# A nanobody against an ArnR1-like winged helix protein

An aspartate juts from a helix, its negative charge beside a patch of aromatic and aliphatic side chains. It belongs to our target, an ArnR1-like winged helix-turn-helix domain-containing protein from Thermoprotei.

Target sequence: MDKRSNSISIDLNVIFRILDVISDQQPHIVNEITAKAGLSKATAVKYIPLLELLGLVEIRGRKPKRVLITEKGLRIYTEMLKLYGLLGIQVP

Starting nanobody: QVKLEESGGGSVQTGGSLRLTCAASGRTSSIGYVGWFRQAPGKEREFVSGIYLRVGLTGYADSVKGRFTISRDNAKNTVDLQMNSLKPEDTAIYYCAAARRGVFAKRAGDFEYWGQGTQVTVSS

Folding the sequences together gives this model.
């Protein structure tokens, strides 16, 4: 059986925590997102490009890179709020 | 470091309307969700309505759905509760409460900041 080195485990709570930080629709630098979302640097380096690939964020500039939530990102964030609200649970 | 102040309470007759305002001051950028709770004499504090400030998603207790409308003004840092078709059972002290971003709250214990409350009295 082939190794599944291409398999990626996606934590939806990490996606939510990033989208929550940037849900004010303002540009955010990566270090700010990492700190406010309570993420390791390794996690942020993994997930922010994934969110761009999925169309949930837009990355602008280089020094520093600025992350901005897209309209799709806001729709996904809102659906996650609805889901968590229905479940009645907290997401750290 | 966040202060909430309610206003707009008072007395009205059954069928009347009132508009409550919750004004937030201080370090409000950390607030993601504002809720209204109410407490009648001898009863526990209960959820009335809430709004997610950044996307405007709202929720209502079944007992007020269709009669109450929550809204926000992010420029003024206010959240309003428009209360229409008021009934005597709506009589209570109404509290504004706020939770940090990422908290999904309907229970009073989920909220970190509270106003002092404003009395609403609905006479028959």
């Amino acid at each position: 059986m082939d190794k599944r080195s291409n398999s990626i485990s996606i934590d939806l709570n990490v996606i939510f925590r990033i989208l929550d930080v940037i849900s004010d629709q303002q540009p955010h630098i990566v270090n700010e997102i990492t700190a406010k979302a309570g993420l390791s640097k390794a996690t942020a380096v993994k997930y922010i490009p994934l969110l761009e690939l999925l169309g949930l964020v837009e990355i602008r500039g280089r020094k520093p890179k600025r992350v901005l939530i897209t309209e799709k990102g806001l729709r996904i964030y809102t659906e996650m709020l609805k889901l968590y609200g229905l479940l009645g649970i907290q997401v750290p | 470091q966040v202060k909430l102040e309610e206003s707009g309470g008072g007395s009205v007759q059954t069928g009347g309307s009132l508009r409550l305002t919750c004004a937030a001051s201080g370090r409000t950028s950390s607030i993601g969700y504002v809720g209204w709770f109410r407490q009648a004499p001898g009863k526990e504090r209960e959820f009335v309505s809430g709004i997610y400030l950044r996307v405007g998603l709202t929720g209502y207790a079944d007992s007020v759905k269709g009669r109450f409308t929550i809204s926000r003004d992010n420029a003024k840092n206010t959240v309003d509760l428009q209360m229409n078709s008021l009934k005597p059972e709506d009589t209570a002290i109404y509290y504004c409460a706020a939770a940090r971003r990422g908290v999904f709250a309907k229970r009073a214990g989920d909220f970190e900041y509270w106003g002092q409350g404003t009395q609403v009295t609905v006479s028959s």

Every structure and binding effect here is computed, not measured. Numbering runs sequentially along each chain, following no antibody scheme. Each variant edits the parent, the best nanobody so far.

At the start, the binder's CDR2 lies against target Ser23, Asp24, Tyr77, Leu81 and Lys82. Its CDR3 reaches target Phe16, Tyr84 and Gln90, and both loops meet the aspartate, Asp20.

## CDR3 and the surface around Asp20

Would tyrosine in place of Arg101, with leucine in place of Val103, tighten or loosen the predicted grip? Loosen it greatly. Arg101 forms a salt bridge with target Asp20, while Val103 only grazes target Gln90. The variant cannot be placed reliably, perhaps because tyrosine cannot supply that charge.

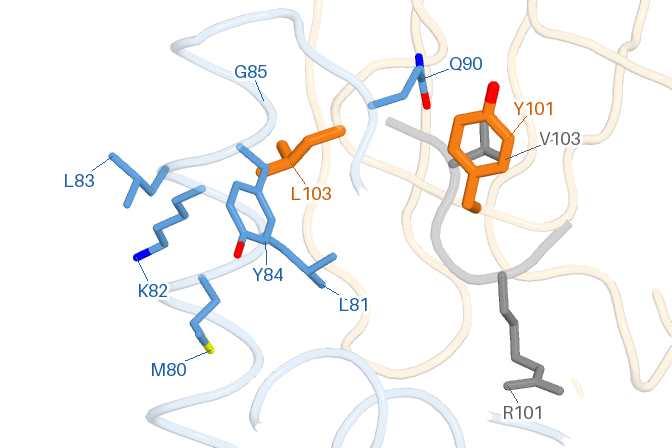
Tyrosine in place of Arg101 and leucine in place of Val103, overlaid on the parent's pose, with old side chains gray, new ones orange and target residues, including Leu81, Tyr84 and Gln90, blue. Each close-up shows one of several predicted models, with close polar atoms joined by dashes; the text goes by what most predictions agree on, which may be fewer bonds.

Does isoleucine in place of Phe104, with serine in place of Gly109, hold the target more tightly? Yes, by prediction, and this becomes the parent. Isoleucine keeps the ring's contacts with target Phe16 and Tyr84 and the backbone hydrogen bond to Gln90, but leaves Leu81 and Val91. Position 109 makes no lasting contact either way. Binder Leu57 gains target Thr78, though the contacts hardly explain the improvement.

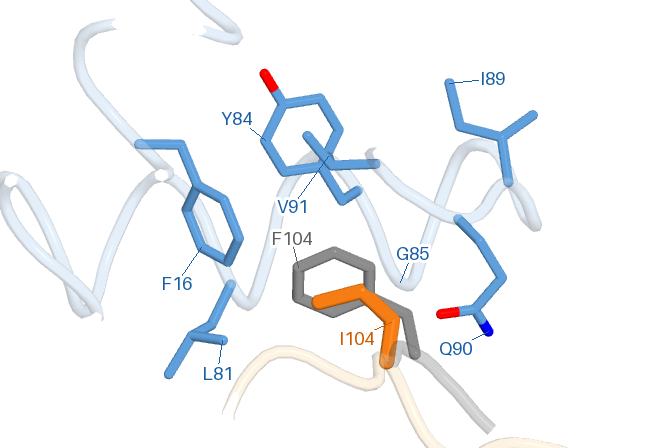
Isoleucine in place of Phe104, among target Phe16, Leu81, Tyr84 and Gln90.

In what direction, if any, would arginine in place of Gly32 and proline in place of Gly102 move binding? Upward, in the model, and both carry forward. In CDR1, where glycine made no steady contact, Arg32 takes over the salt bridge to target Asp20 from binder Arg101. Pro102 trades a backbone hydrogen bond to Asp20 for packing against target Phe16, Asp20 and Leu81, and may stiffen the loop. Either edit could be responsible.

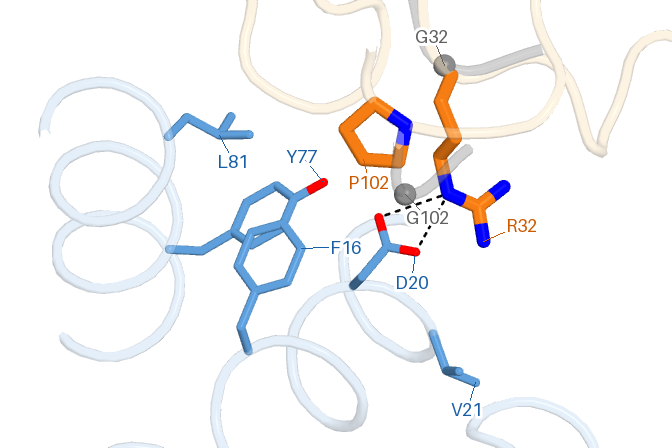
Arginine in place of Gly32 and proline in place of Gly102, beside target Phe16, Asp20 and Leu81.

## The helix bearing Tyr77 and Leu81

Is asparagine in place of Tyr52, with valine in place of Ala108, bad news for binding? No, the prediction is neutral, and the parent stays. Tyrosine rests on target Leu81, whereas asparagine only brushes it and Tyr77; position 108 stays off the target. New hydrogen bonds, including binder Arg32 to target Tyr77, may offset the lost packing.

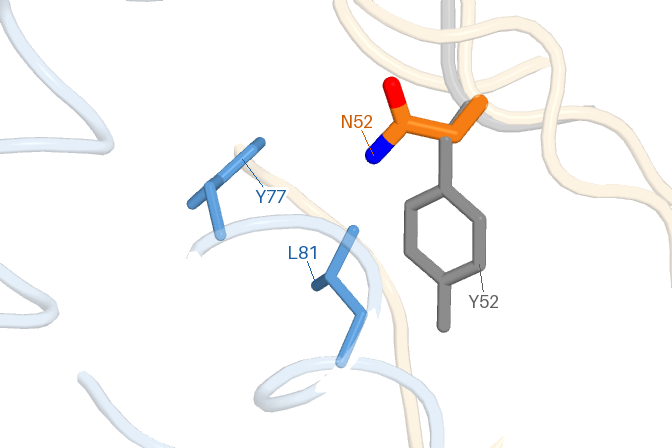
Asparagine in place of Tyr52, near target Tyr77 and Leu81.

Which describes tryptophan in place of Val55 with tyrosine in place of Val103: a stronger binder or a weaker one? A much weaker one, as computed, with no dependable placement. Val55 sits against target Tyr77 and Val103 skims target Gln90, so large rings may crowd either spot.

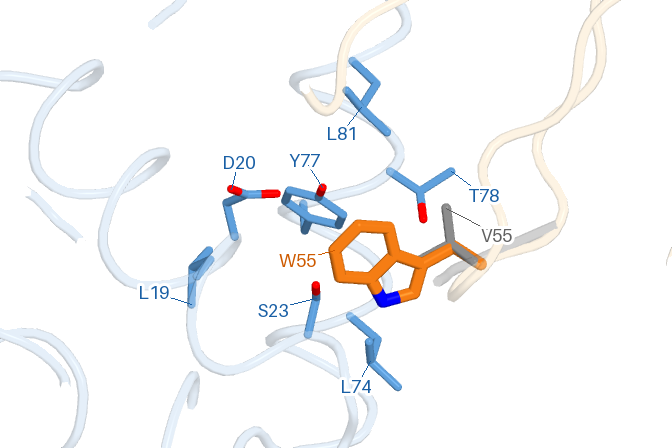
Tryptophan in place of Val55, overlaid on the parent's pose near target Leu74, Tyr77 and Thr78.

## The polar edge from Asp20 to Asp24

What should we expect from glycine in place of Arg32 and aspartate in place of Pro102? Severely impaired predicted binding, without a settled pose. The edits remove the side chains that pair with target Asp20 and cover Phe16 and Leu81. Earlier parents tolerate Gly32, so suspicion falls on Asp102, whose charge could repel target Asp20.

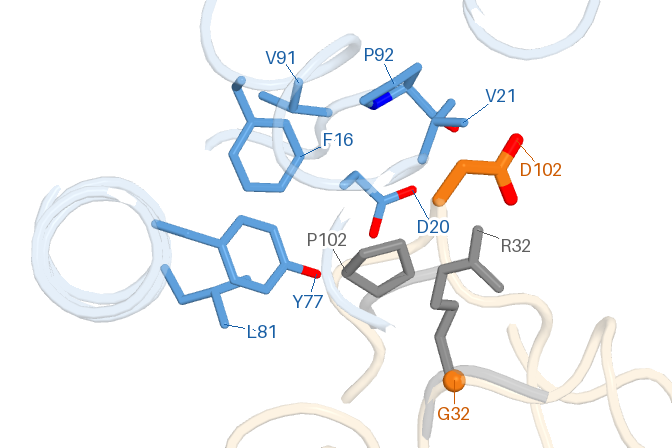
Glycine in place of Arg32 and aspartate in place of Pro102, overlaid on the parent's pose near target Phe16, Asp20 and Leu81.

Would leucine in place of Arg32, with serine in place of Arg54, tighten or loosen the modelled grip? Loosen it sharply, leaving the pose uncertain. Arg54 hydrogen-bonds to target Ser23 and the Asp20 backbone while lying against Asp24. Serine probably lacks that reach, and leucine cannot replace Arg32's salt bridge.

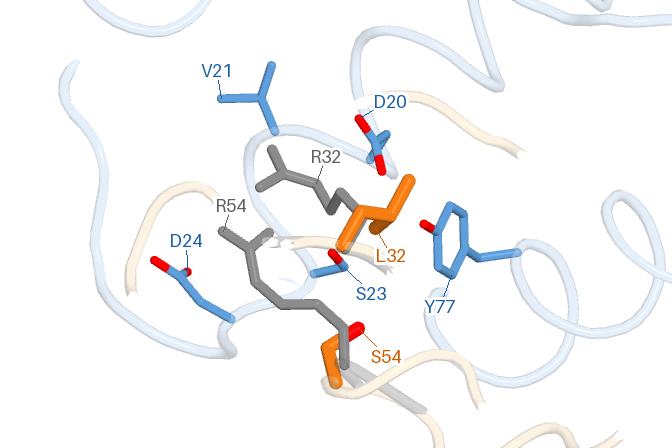
Leucine in place of Arg32 and serine in place of Arg54, overlaid on the parent's pose near target Asp20, Ser23 and Asp24.

Does lysine in place of Arg54, with valine in place of Ile104, hold on more tightly? Seemingly not; the predicted grip loosens greatly. Valine keeps isoleucine's contacts with target Tyr84, Ile89 and Gln90. Lysine still touches target Ser23 and Asp24 but loses arginine's hydrogen bonds, suggesting that positive charge alone is insufficient.

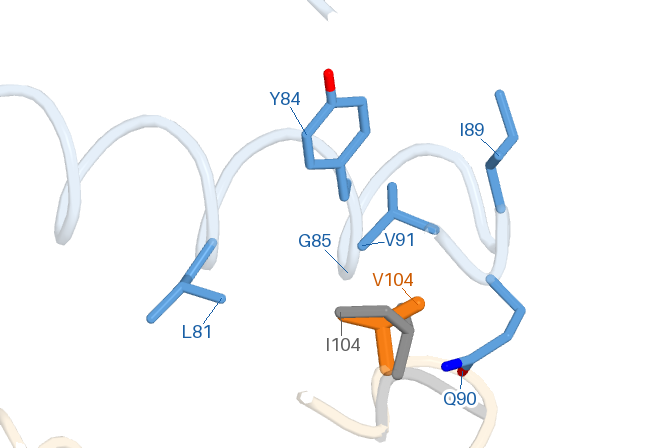
Valine in place of Ile104, beside target Tyr84, Ile89 and Gln90.

Which way, if any, would leucine in place of Arg54 and isoleucine in place of Arg101 move predicted binding? Steeply downward, and no trustworthy pose emerges. Hydrocarbon side chains can reproduce neither Arg54's hydrogen bonds nor the one Arg101 now makes to the backbone of target Pro92.

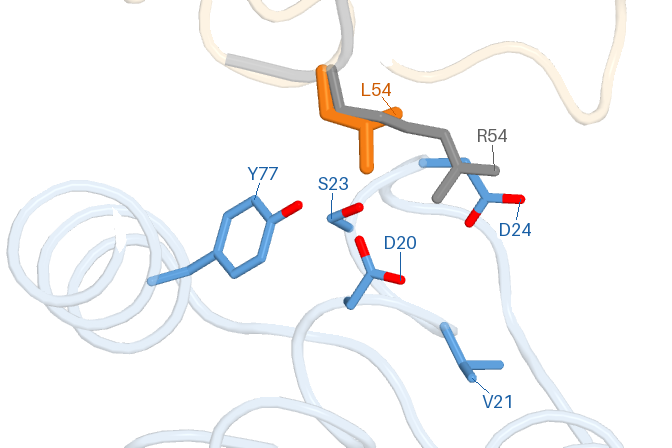
Leucine in place of Arg54, overlaid on the parent's pose near target Asp20, Ser23 and Asp24.

Frankly, is proline in place of Arg54, with isoleucine in place of Leu57, bad news? Yes, computed binding suffers badly, and the placement is unresolved. Proline cannot donate hydrogen bonds and may distort CDR2. Isoleucine's branching might also disturb Leu57's fit against target Leu81 and Lys82.

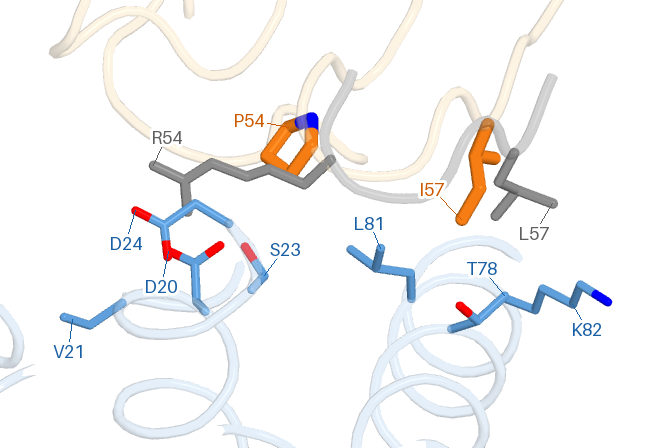
Proline in place of Arg54 and isoleucine in place of Leu57, with target Asp20, Ser23, Leu81 and Lys82.

## Around Leu81 and Tyr84

Does serine in place of Tyr52, with asparagine in place of Ile104, make a stronger binder or a weaker one? A weaker one, by prediction. Serine scarcely reaches target Leu81, and asparagine gives up target Tyr84, Ile89 and Gln90 for a faint touch on Gly85. Lost nonpolar packing plausibly outweighs binder Val103's new contact with target Val91.

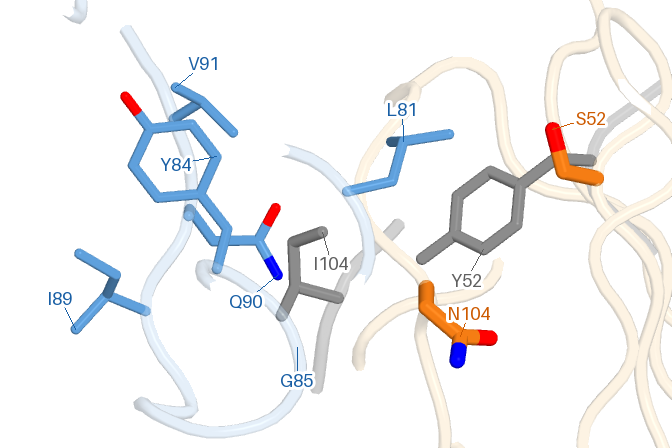
Serine in place of Tyr52 and asparagine in place of Ile104, near target Leu81, Tyr84 and Gly85.

What is the outlook for leucine in place of Tyr52 and asparagine in place of Val55? Expected binding is greatly impaired. Leucine only grazes target Leu81, and asparagine swaps packing against target Tyr77 for a hydrogen bond to the Ser23 backbone. The nanobody shifts and its Arg54 loses Ser23, which may explain the cost.

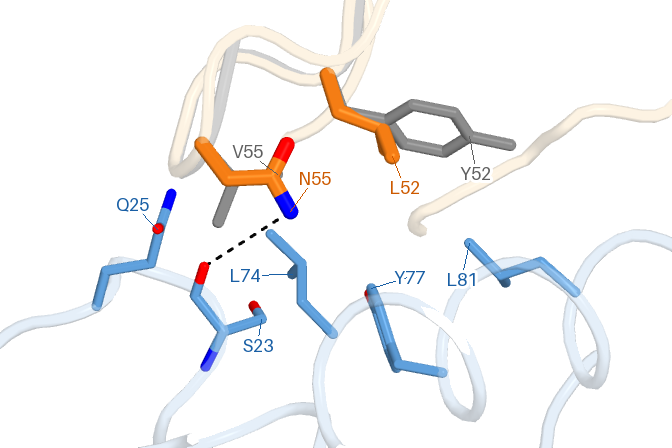
Leucine in place of Tyr52 and asparagine in place of Val55, with the parent overlaid on the new pose near target Ser23, Tyr77 and Leu81.

Would valine in place of Tyr33, with asparagine in place of Tyr52, tighten or loosen the predicted grip? Tighten it greatly, giving a new parent. Neither residue at 33 steadily touches the target, and Asn52 keeps contact with target Leu81. Binder Val103 takes over from Ile104 against target Tyr84 and in the backbone bond to Gln90. Since Asn52 brings no gain alongside Val108, Val33 may help the loops resettle, though it is never tested alone.

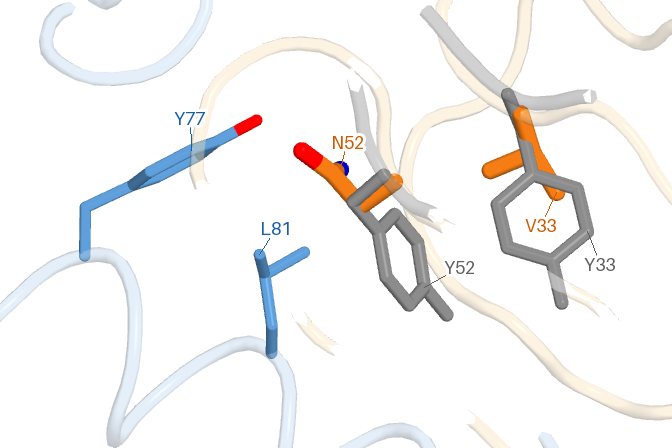
Valine in place of Tyr33 and asparagine in place of Tyr52, with target Tyr77 and Leu81.

## The Gln90 loop and neighboring helices

Does lysine in place of Arg54, with threonine in place of Asp110, hold the target more tightly? Seemingly not; the modelled grip is far looser. Lysine again loses arginine's hydrogen bonds, keeping only contact with target Asp24. Threonine drops Asp110's hydrogen bond to target Gln90, so both edits may contribute.

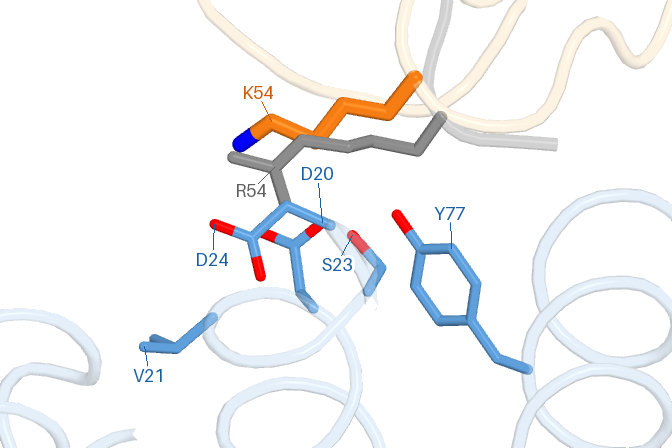
Lysine in place of Arg54, beside target Asp20, Ser23 and Asp24.

In what direction would tryptophan in place of Arg107 and methionine in place of Asp110 move computed binding? Downward. Tryptophan loses arginine's hydrogen bond to the backbone of target Gly88, and methionine merely brushes target Gln90. This loop appears to prefer polar partners at these positions.

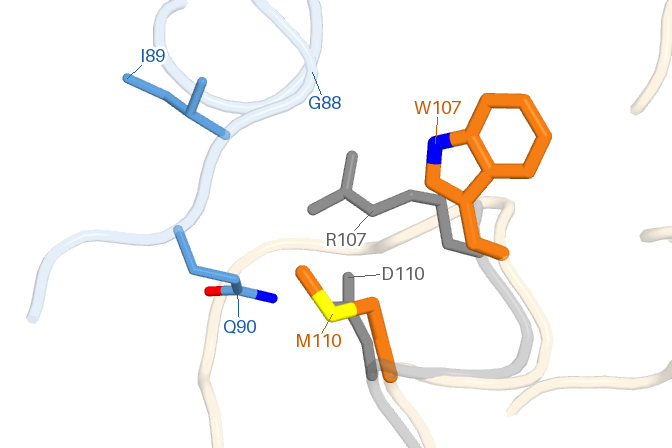
Tryptophan in place of Arg107 and methionine in place of Asp110, near target Gly88, Ile89 and Gln90.

Is proline in place of Val55, with asparagine in place of Pro102, bad news? Yes, predicted binding suffers heavily. Pro55 extends valine's contact with target Tyr77 to Thr78 and Leu81. Asn102 hydrogen-bonds to target Asp20 and Tyr77 but abandons Phe16 and Leu81, while binder Arg54 loses its bond to the Asp20 backbone. The new contacts apparently cannot repay those losses.

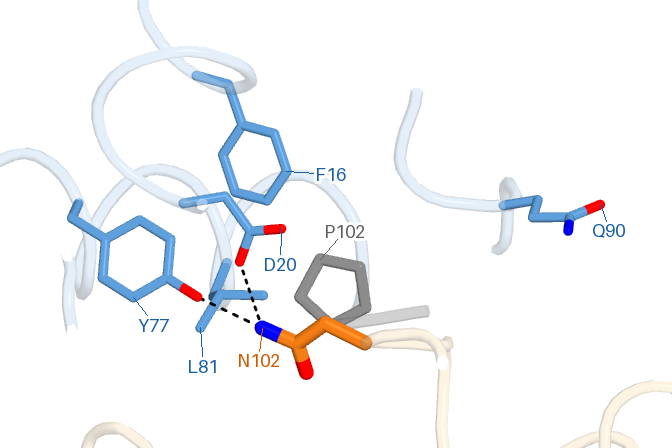
Asparagine in place of Pro102, among target Phe16, Asp20, Tyr77 and Leu81.

## The whole interface

The best design, predicted to bind far better than the start, carries Arg32, Val33, Asn52, Pro102, Ile104 and Ser109.

Final nanobody: QVKLEESGGGSVQTGGSLRLTCAASGRTSSIRVVGWFRQAPGKEREFVSGINLRVGLTGYADSVKGRFTISRDNAKNTVDLQMNSLKPEDTAIYYCAAARRPVIAKRASDFEYWGQGTQVTVSS

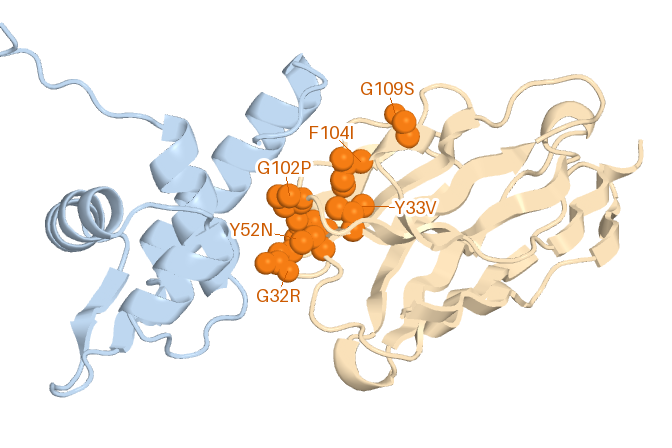
The final complex, with the target pale blue, the binder pale orange and side chains that differ from the start as orange spheres.

So what does this target want? Because the edits come in pairs, single-position lessons are inferences. Along target Asp20 to Asp24, the predictions favor binder Arg32 for a salt bridge and Arg54 for hydrogen bonds. Over target Phe16, Tyr77, Leu81 and Tyr84, they favor modest nonpolar side chains: binder Val55, Leu57, Pro102 and Val103, accompanied by the Val33 and Asn52 pair. At target Gly88 and Gln90, they favor polar partners, binder Arg107 and Asp110.

In the binder, the predictions argue against replacing Arg54, even with lysine, putting aspartate or asparagine at 102, adding large rings at 55 and 103 together, or making 107 and 110 hydrophobic.